# Substitutions in a nanobody against MoaD

The target is the bacterial molybdenum cofactor biosynthesis protein MoaD, and the binder is a 122-residue nanobody. Every structure and change in binding here is computed, not measured.

Target sequence: MPIDLKCYATLAPLTPGNAGEFPIVDGETVLELAARLAIPHEEIKIVFVNGVTVELDHVLHDGDRVGIFPPVGGG

Starting design: EVQLVESGGGLVQPGGSLRLSCAASGFTVRYSYHSWVRQAPGKGLEWIGEIDVDGSTDYNPSLKSLVTISRDNSKNTLYLQMNSLRAEDTATYYCTAEVADEYDPDVLLLYWGQGTTVTVSS

Here is the predicted structure of the unmutated complex.
């Protein structure tokens, strides 16, 4: 039951190869997904699910579009 | 110094159209990812869409019919065209950029502009 996942900027290297159809576990939260991707939660500034910001305890569903943004860089 | 400066905001009537600009300096927009994000008063951020280095775009499905993102490499500027504006489109609009780090080009840093405010009101 996949999602479409993208990690931005400094998080881009942690984007899995199958991010366009990335499998999730039923009931998986954003925080649990981040842990599987080895993204420390302090490196997450904003998470969009289907274009709307969510908290880390948000439950993901099949077909979700997930974007993970880090803190602002450059100064 | 990397900077993004949004402009073109202001008061617009419902049903109107508006084009926002994001002027970039310190890097070339031709080779970077850009996104537009907005925040309505008292609300969370909403992702509008993005433009990839190859010019391909992707949009928030709920806004897809109302917005268009484009890039003008000769002016080093990104645009957000918005049509059929409604009161709920009142927000501060930000552009972002993923820019290669000066010292390690394999590292992308995220930059935001200061935002430009659009108010949709009669």
């Amino acid at each position: 039951m996949p999602i479409d996942l993208k990690c931005y900027a400094t998080l881009a290297p942690l984007t899995p190869g199958n991010a366009g159809e990335f499998p999730i576990v039923d009931g998986e939260t954003v925080l649990e997904l981040a842990a599987r991707l080895a993204i420390p939660h302090e490196e997450i500034k904003i998470v969009f699910v289907n274009g709307v910001t969510v908290e880390l305890d948000h439950v993901l569903h099949d077909g979700d579009r997930v974007g993970i943004f880090p803190p602002v860089g450059g100064g | 110094e990397v900077q993004l400066v949004e402009s073109g905001g202001g008061l617009v009537q419902p049903g109107g159209s508006l084009r926002l600009s994001c002027a970039a300096s310190g890097f070339t927009v031709r080779y970077s990812y850009h996104s537009w994000v907005r925040q309505a008063p008292g609300k969370g951020l909403e992702w509008i869409g993005e433009i990839d280095v190859d010019g391909s775009t992707d949009y928030n499905p709920s806004l897809k019919s109302l917005v268009t993102i484009s890039r003008d490499n000769s002016k080093n500027t990104l645009y957000l065209q918005m049509n059929s504006l409604r009161a709920e489109d009142t927000a501060t609009y930000y552009c972002t950029a993923e820019v290669a780090d000066e010292y390690d080009p394999d590292v992308l840093l995220l930059y935001w502009g200061q935002g430009t405010t659009v108010t949709v009101s009669s």

Numbering is sequential along each chain, with no antibody scheme.

The starting design uses both framework and loops. Framework residues V37, L45, W47 and W112 cover target I46 and F48. Binder Y33 and E50 meet target K6, and binder D58 pairs with target R65. In CDR3, E98 and L108 sit against target A9, L110 against target F69 and P70, and Y111 along the target's glycine tail.

Each round modifies the reference, meaning the best design so far.

## 1. Y59H, L108V and L110D

With these substitutions, the binder is predicted to hold the target far less firmly. In the reference, binder L108 and L110 make nonpolar contacts and backbone hydrogen bonds, while Y59 only grazes target R65. The variant cannot be placed reliably. A charged aspartate beside target F69 and P70 is plausibly costly, but its effect is not isolated. The starting design remains the reference.

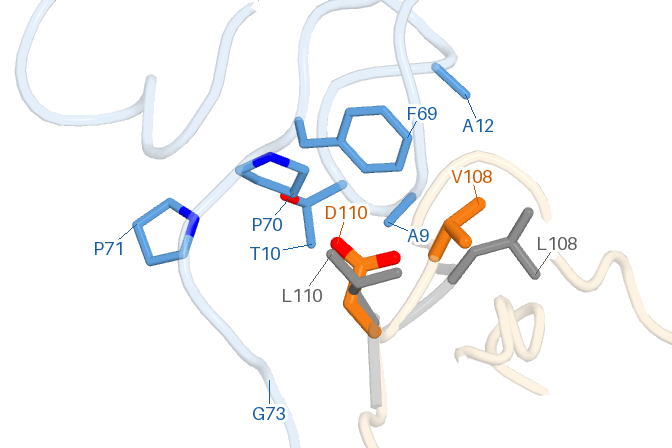
L110D and L108V laid onto the earlier pose near target A9, T10, F69 and P70, with old side chains gray, new ones orange and target residues blue. Only one of the repeated predictions is pictured each time, with dashes for its possible hydrogen bonds; the text follows the consensus of the predictions, so the two can differ.

## 2. E98D

According to the prediction, E98D binds better than the reference. Aspartate keeps the contact with target A9 and the hydrogen bond to its backbone, but no longer leans on target Y8. One methylene shorter, it may make the same bond with less crowding. E98D is carried forward.

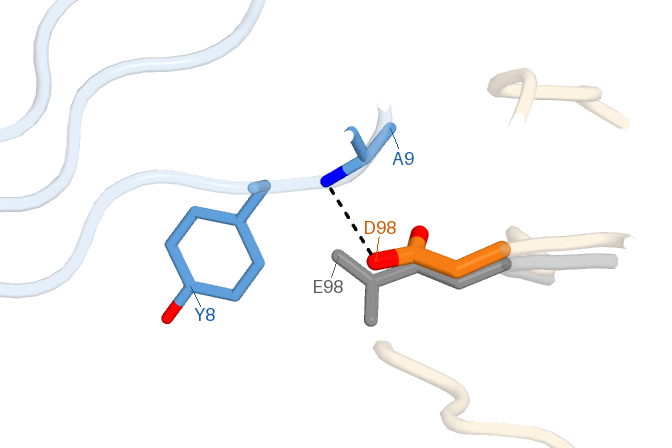
E98D beside target Y8 and A9.

## 3. D98Y

The computed interface for D98Y is far worse than the reference's. No dependable pose emerges, so the new contacts are unknown. A bulky ring probably fits poorly where a small carboxylate bonded to the backbone of target A9. The binder keeps D98.

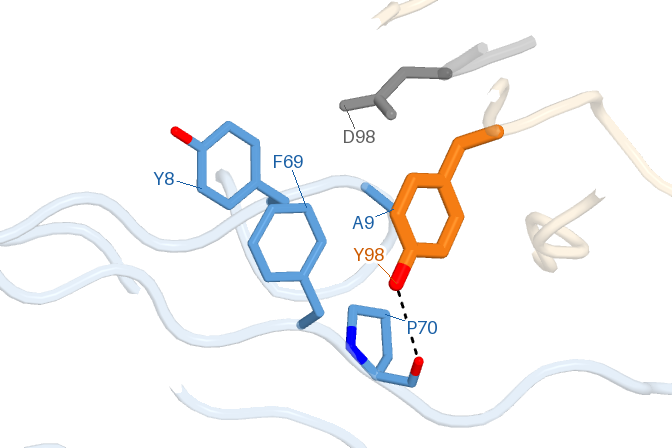
D98Y with target Y8, A9, F69 and P70.

## 4. R30K, Y33L and D98E

With this trio, the modelled binder grips the target more firmly. Binder position 30 makes no lasting contact either way. L33 still rests on target Y8, giving up the tyrosine's hydrogen bond to it and its contact with target K6. Binder E98 preserves the interactions with target A9, and binder L45 gains a backbone hydrogen bond to target T53.

Leucine may suit the ring of target Y8, but no single substitution can take the credit. All three enter the reference.

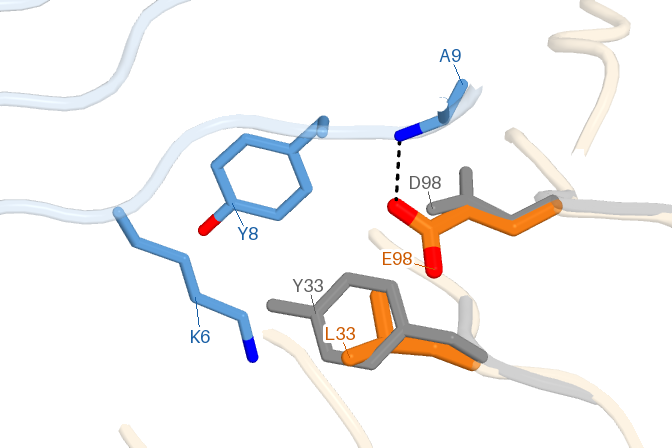
D98E and Y33L with target K6, Y8 and A9.

## 5. L110Y

The L110Y variant is predicted to bind far worse than the reference. Tyrosine retains the contact with target F69 and the backbone bond to target G73, but trades target P70 for A9. Binder L45 also loses its backbone bond to target T53, suggesting that the rigid ring shifts how the nanobody sits. L110 stays.

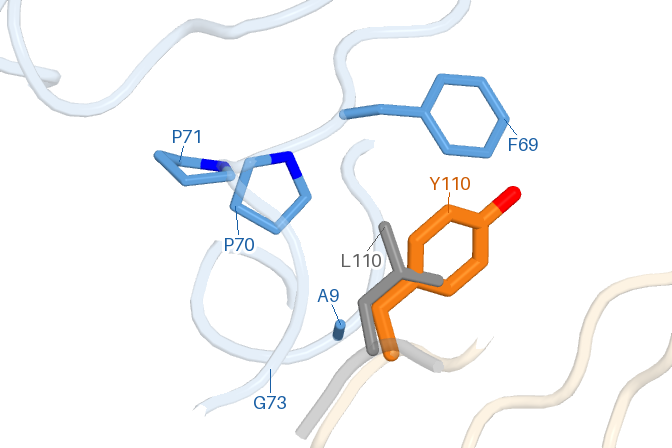
L110Y among target A9, F69, P70 and G73.

## 6. L110M

The predicted interface for L110M is about equal to the reference's. Methionine touches target Y8, A9 and F69 where leucine touched F69 and P70, and the backbone bond to target G73 persists. A flexible nonpolar chain seems able to adapt to this site. The reference is unchanged.

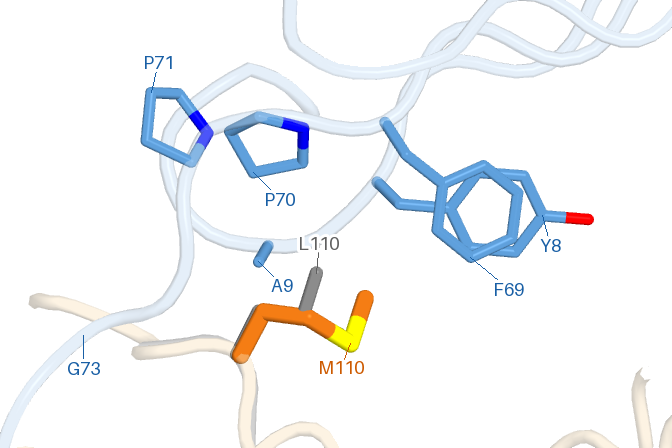
L110M among target Y8, A9, F69, P70 and G73.

## 7. L33Y, S35F and L109V

With these changes, the binder is expected to hold the target much more weakly. Beforehand, binder L33 lies against target Y8, S35 brushes target Y8 and F69, and L109 skims target A9, T10 and the tail. The variant has no trustworthy pose. Phenylalanine may overfill the serine's space, though the other substitutions could contribute. None is kept.

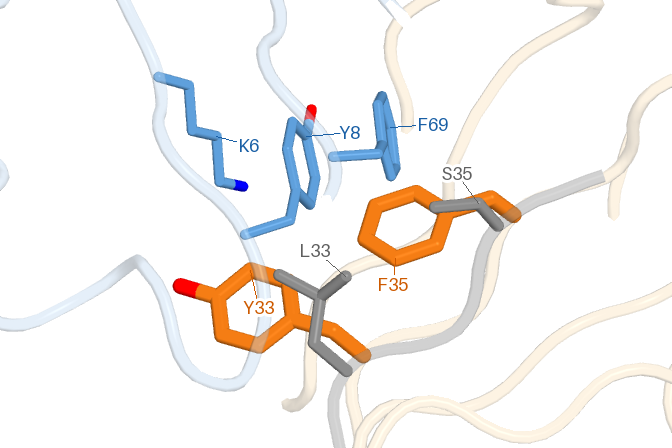
L33Y and S35F near target K6, Y8 and F69.

## 8. E98D

The prediction has E98D binding better than the reference. Both acids touch target A9 and hydrogen-bond to its backbone. The gains appear elsewhere: binder E50 settles against target K6, and binder L109 against target G73. The shorter acid may allow closer seating, and it has now helped in two backgrounds. D98 joins K30 and L33 in the reference.

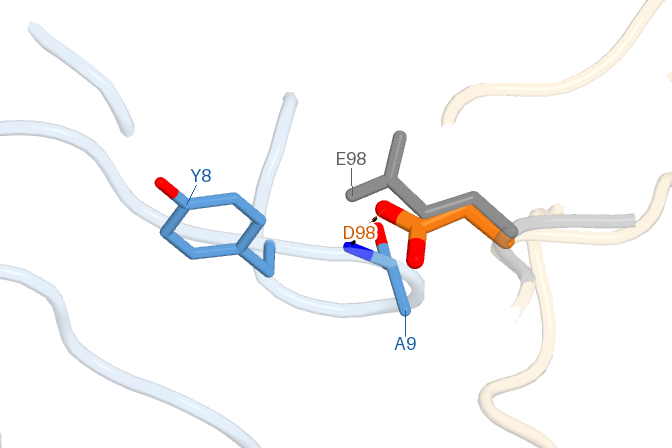
E98D next to target Y8 and A9.

## 9. Y111Q

The modelled interface for Y111Q roughly matches the reference's. Tyrosine lies along target G73 and G74, whereas glutamine finds no persistent partner. The ring's contact with the tail apparently adds little. The reference retains Y111.

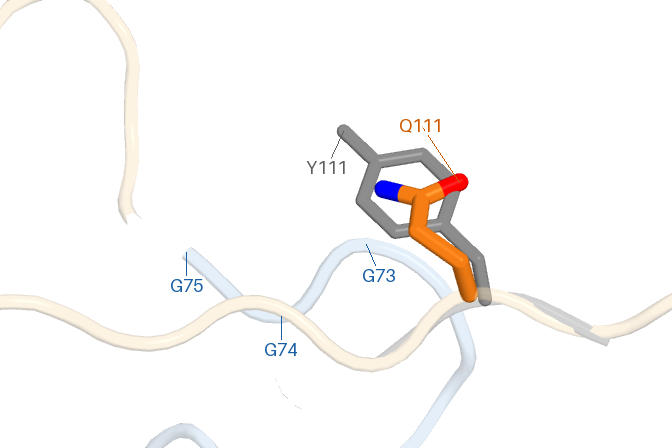
Y111Q beside target G73, G74 and G75.

## 10. L33Y, S35L and L110I

With this set, the binder's predicted hold is far weaker. In the reference, binder L33 meets target Y8, S35 sits close to target Y8 and F69, and L110 nestles against target A9, F69 and P70. The variant's placement is too uncertain to read. As in round 7, tyrosine at 33 accompanies a larger residue at 35, and isoleucine's branch near the backbone could also fit poorly. These causes cannot be separated, and the reference stands.

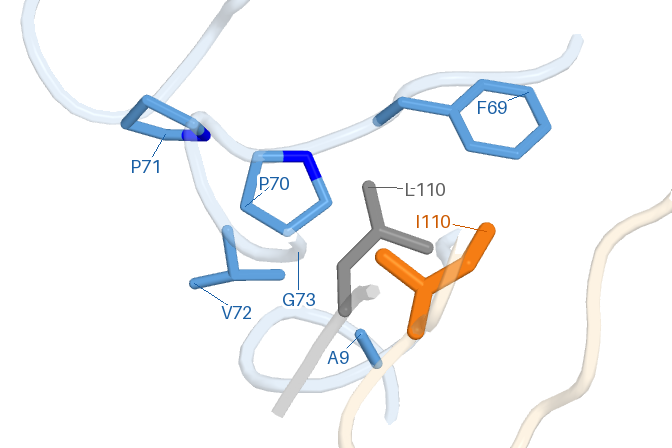
L110I among target A9, F69, P70 and G73.

## 11. V53T, D98E and D106G

This variant is predicted to bind worse than the reference. Binder positions 53 and 106 have no stable contact before or after. Glutamate at 98 keeps the interactions with target A9 and adds contact with target Y8. Rounds 2 and 8 make the longer acid the likeliest cause, although indirect effects from the other two remain possible. All three are dropped.

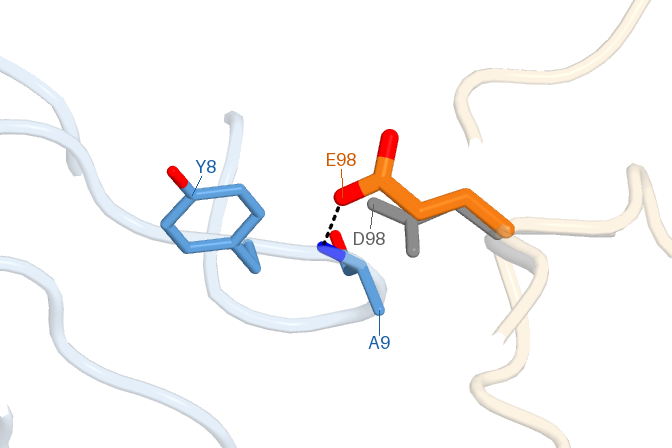
D98E beside target Y8 and A9.

## 12. L109F

The computed interface for L109F is about level with the reference's. Leucine contacts target G73, and phenylalanine extends to target T10 and G74 as well. The broader contact brings no evident benefit, perhaps because this surface offers little room to bury a ring. L109 stays.

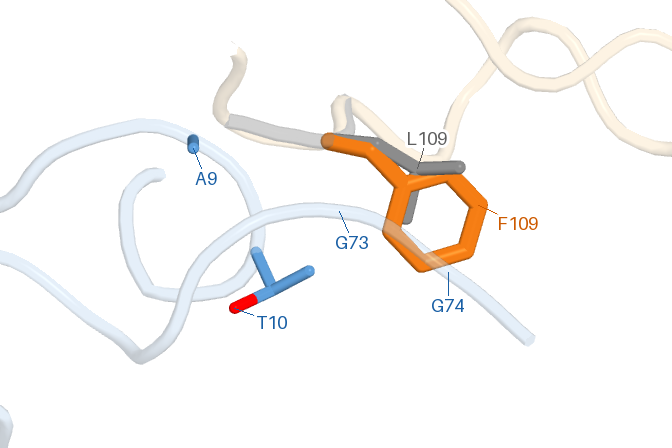
L109F with target A9, T10, G73 and G74.

## 13. L33E

With L33E, the binder holds the target less firmly in the prediction. Glutamate abandons target Y8 for a salt bridge with target K6, while binder D52 loses its own bridge to that lysine. The substitution appears to sacrifice a nonpolar contact merely to exchange one ion pair for another. L33 is retained.

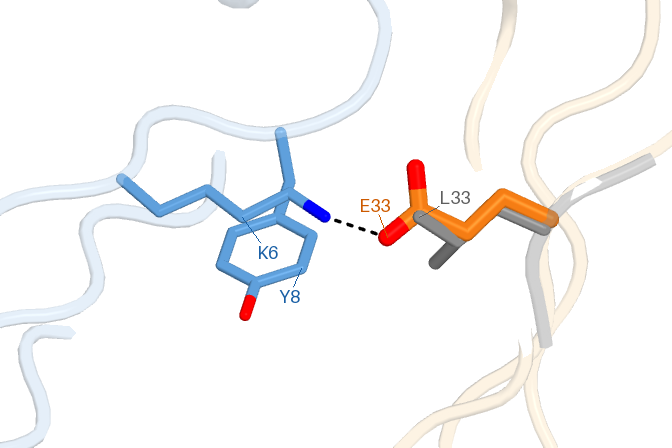
L33E near target K6 and Y8.

## 14. Y111S

By the prediction, Y111S binds much as the reference does. Serine gives up the tyrosine's contacts with target G73 and G74. As with glutamine, this suggests the ring is dispensable. The reference does not change.

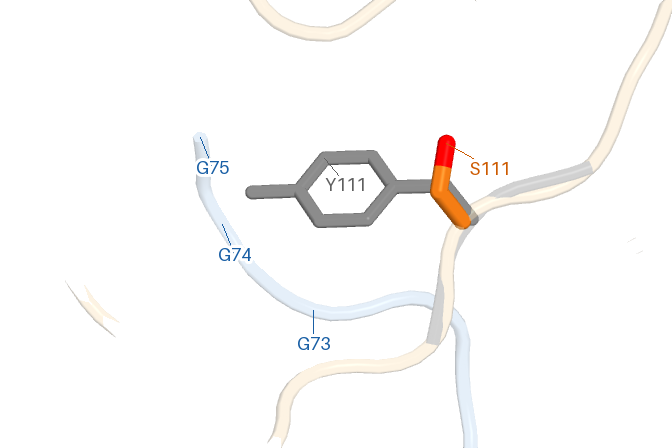
Y111S beside target G73, G74 and G75.

## 15. D52T

The predicted interface for D52T is comparable to the reference's. The salt bridge to target K6 dwindles to a glancing touch, and binder L109 loses its contact with target G73. The bridge may matter little because binder E50 also pairs with that lysine. D52 stays.

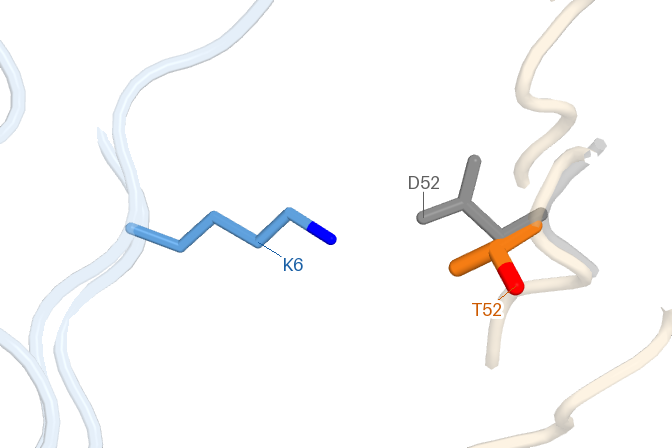
D52T next to target K6.

## 16. D52E

With D52E, the binder is expected to hold the target about as firmly. Glutamate preserves the salt bridge to target K6, whose flexible side chain can probably accommodate either length of acid. The substitution is not carried forward.

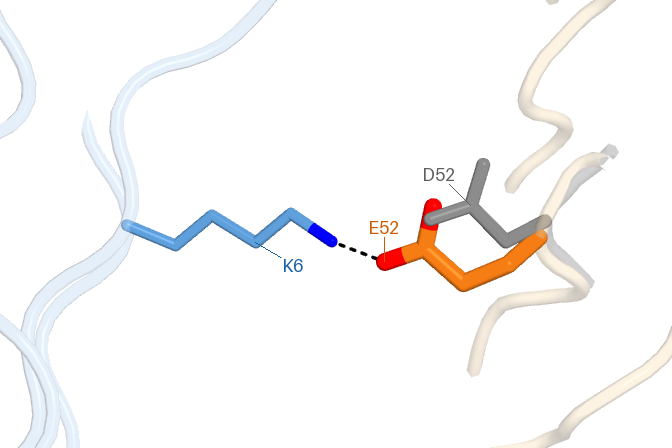
D52E next to target K6.

## The best design

The round 8 design is the best overall. It carries R30K, Y33L and E98D, has a confidently modelled interface, and is predicted to bind far better than the start.

Final sequence: EVQLVESGGGLVQPGGSLRLSCAASGFTVKYSLHSWVRQAPGKGLEWIGEIDVDGSTDYNPSLKSLVTISRDNSKNTLYLQMNSLRAEDTATYYCTADVADEYDPDVLLLYWGQGTTVTVSS

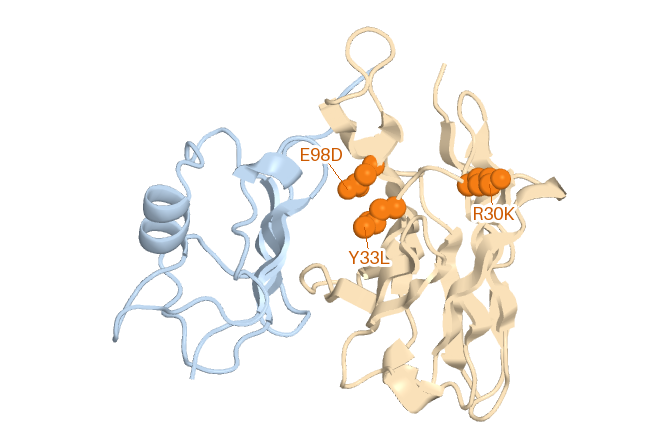
The final complex, with the target pale blue, the binder pale orange and the side chains that differ from the start as orange spheres.

## What the predictions favor

The favored design covers target I46 and F48 with the nonpolar framework residues V37, L45, W47 and W112. Binder L45, W47, L108 and L110 form backbone hydrogen bonds with target T53, G51, T10 and G73, respectively. Binder E50 and D58 supply acids for target K6 and R65. Apart from L110, these positions were never varied alone, so their roles rest on the modelled structure.

The clearest preferences are in CDR3. Binder position 98 favors a short acid facing the backbone of target A9: aspartate beats glutamate, and tyrosine fares far worse. Position 110 favors leucine or methionine against target F69. In CDR1, position 33 does better with leucine on target Y8 than with another acid aimed at target K6. Binder positions 52, 109 and 111 tolerate the single substitutions tried, without gain.

The predictions argue against tyrosine at binder positions 98 and 110. Bulky residues at 35 and aspartate or isoleucine at 110 also deserve caution, though they were tried only alongside other changes.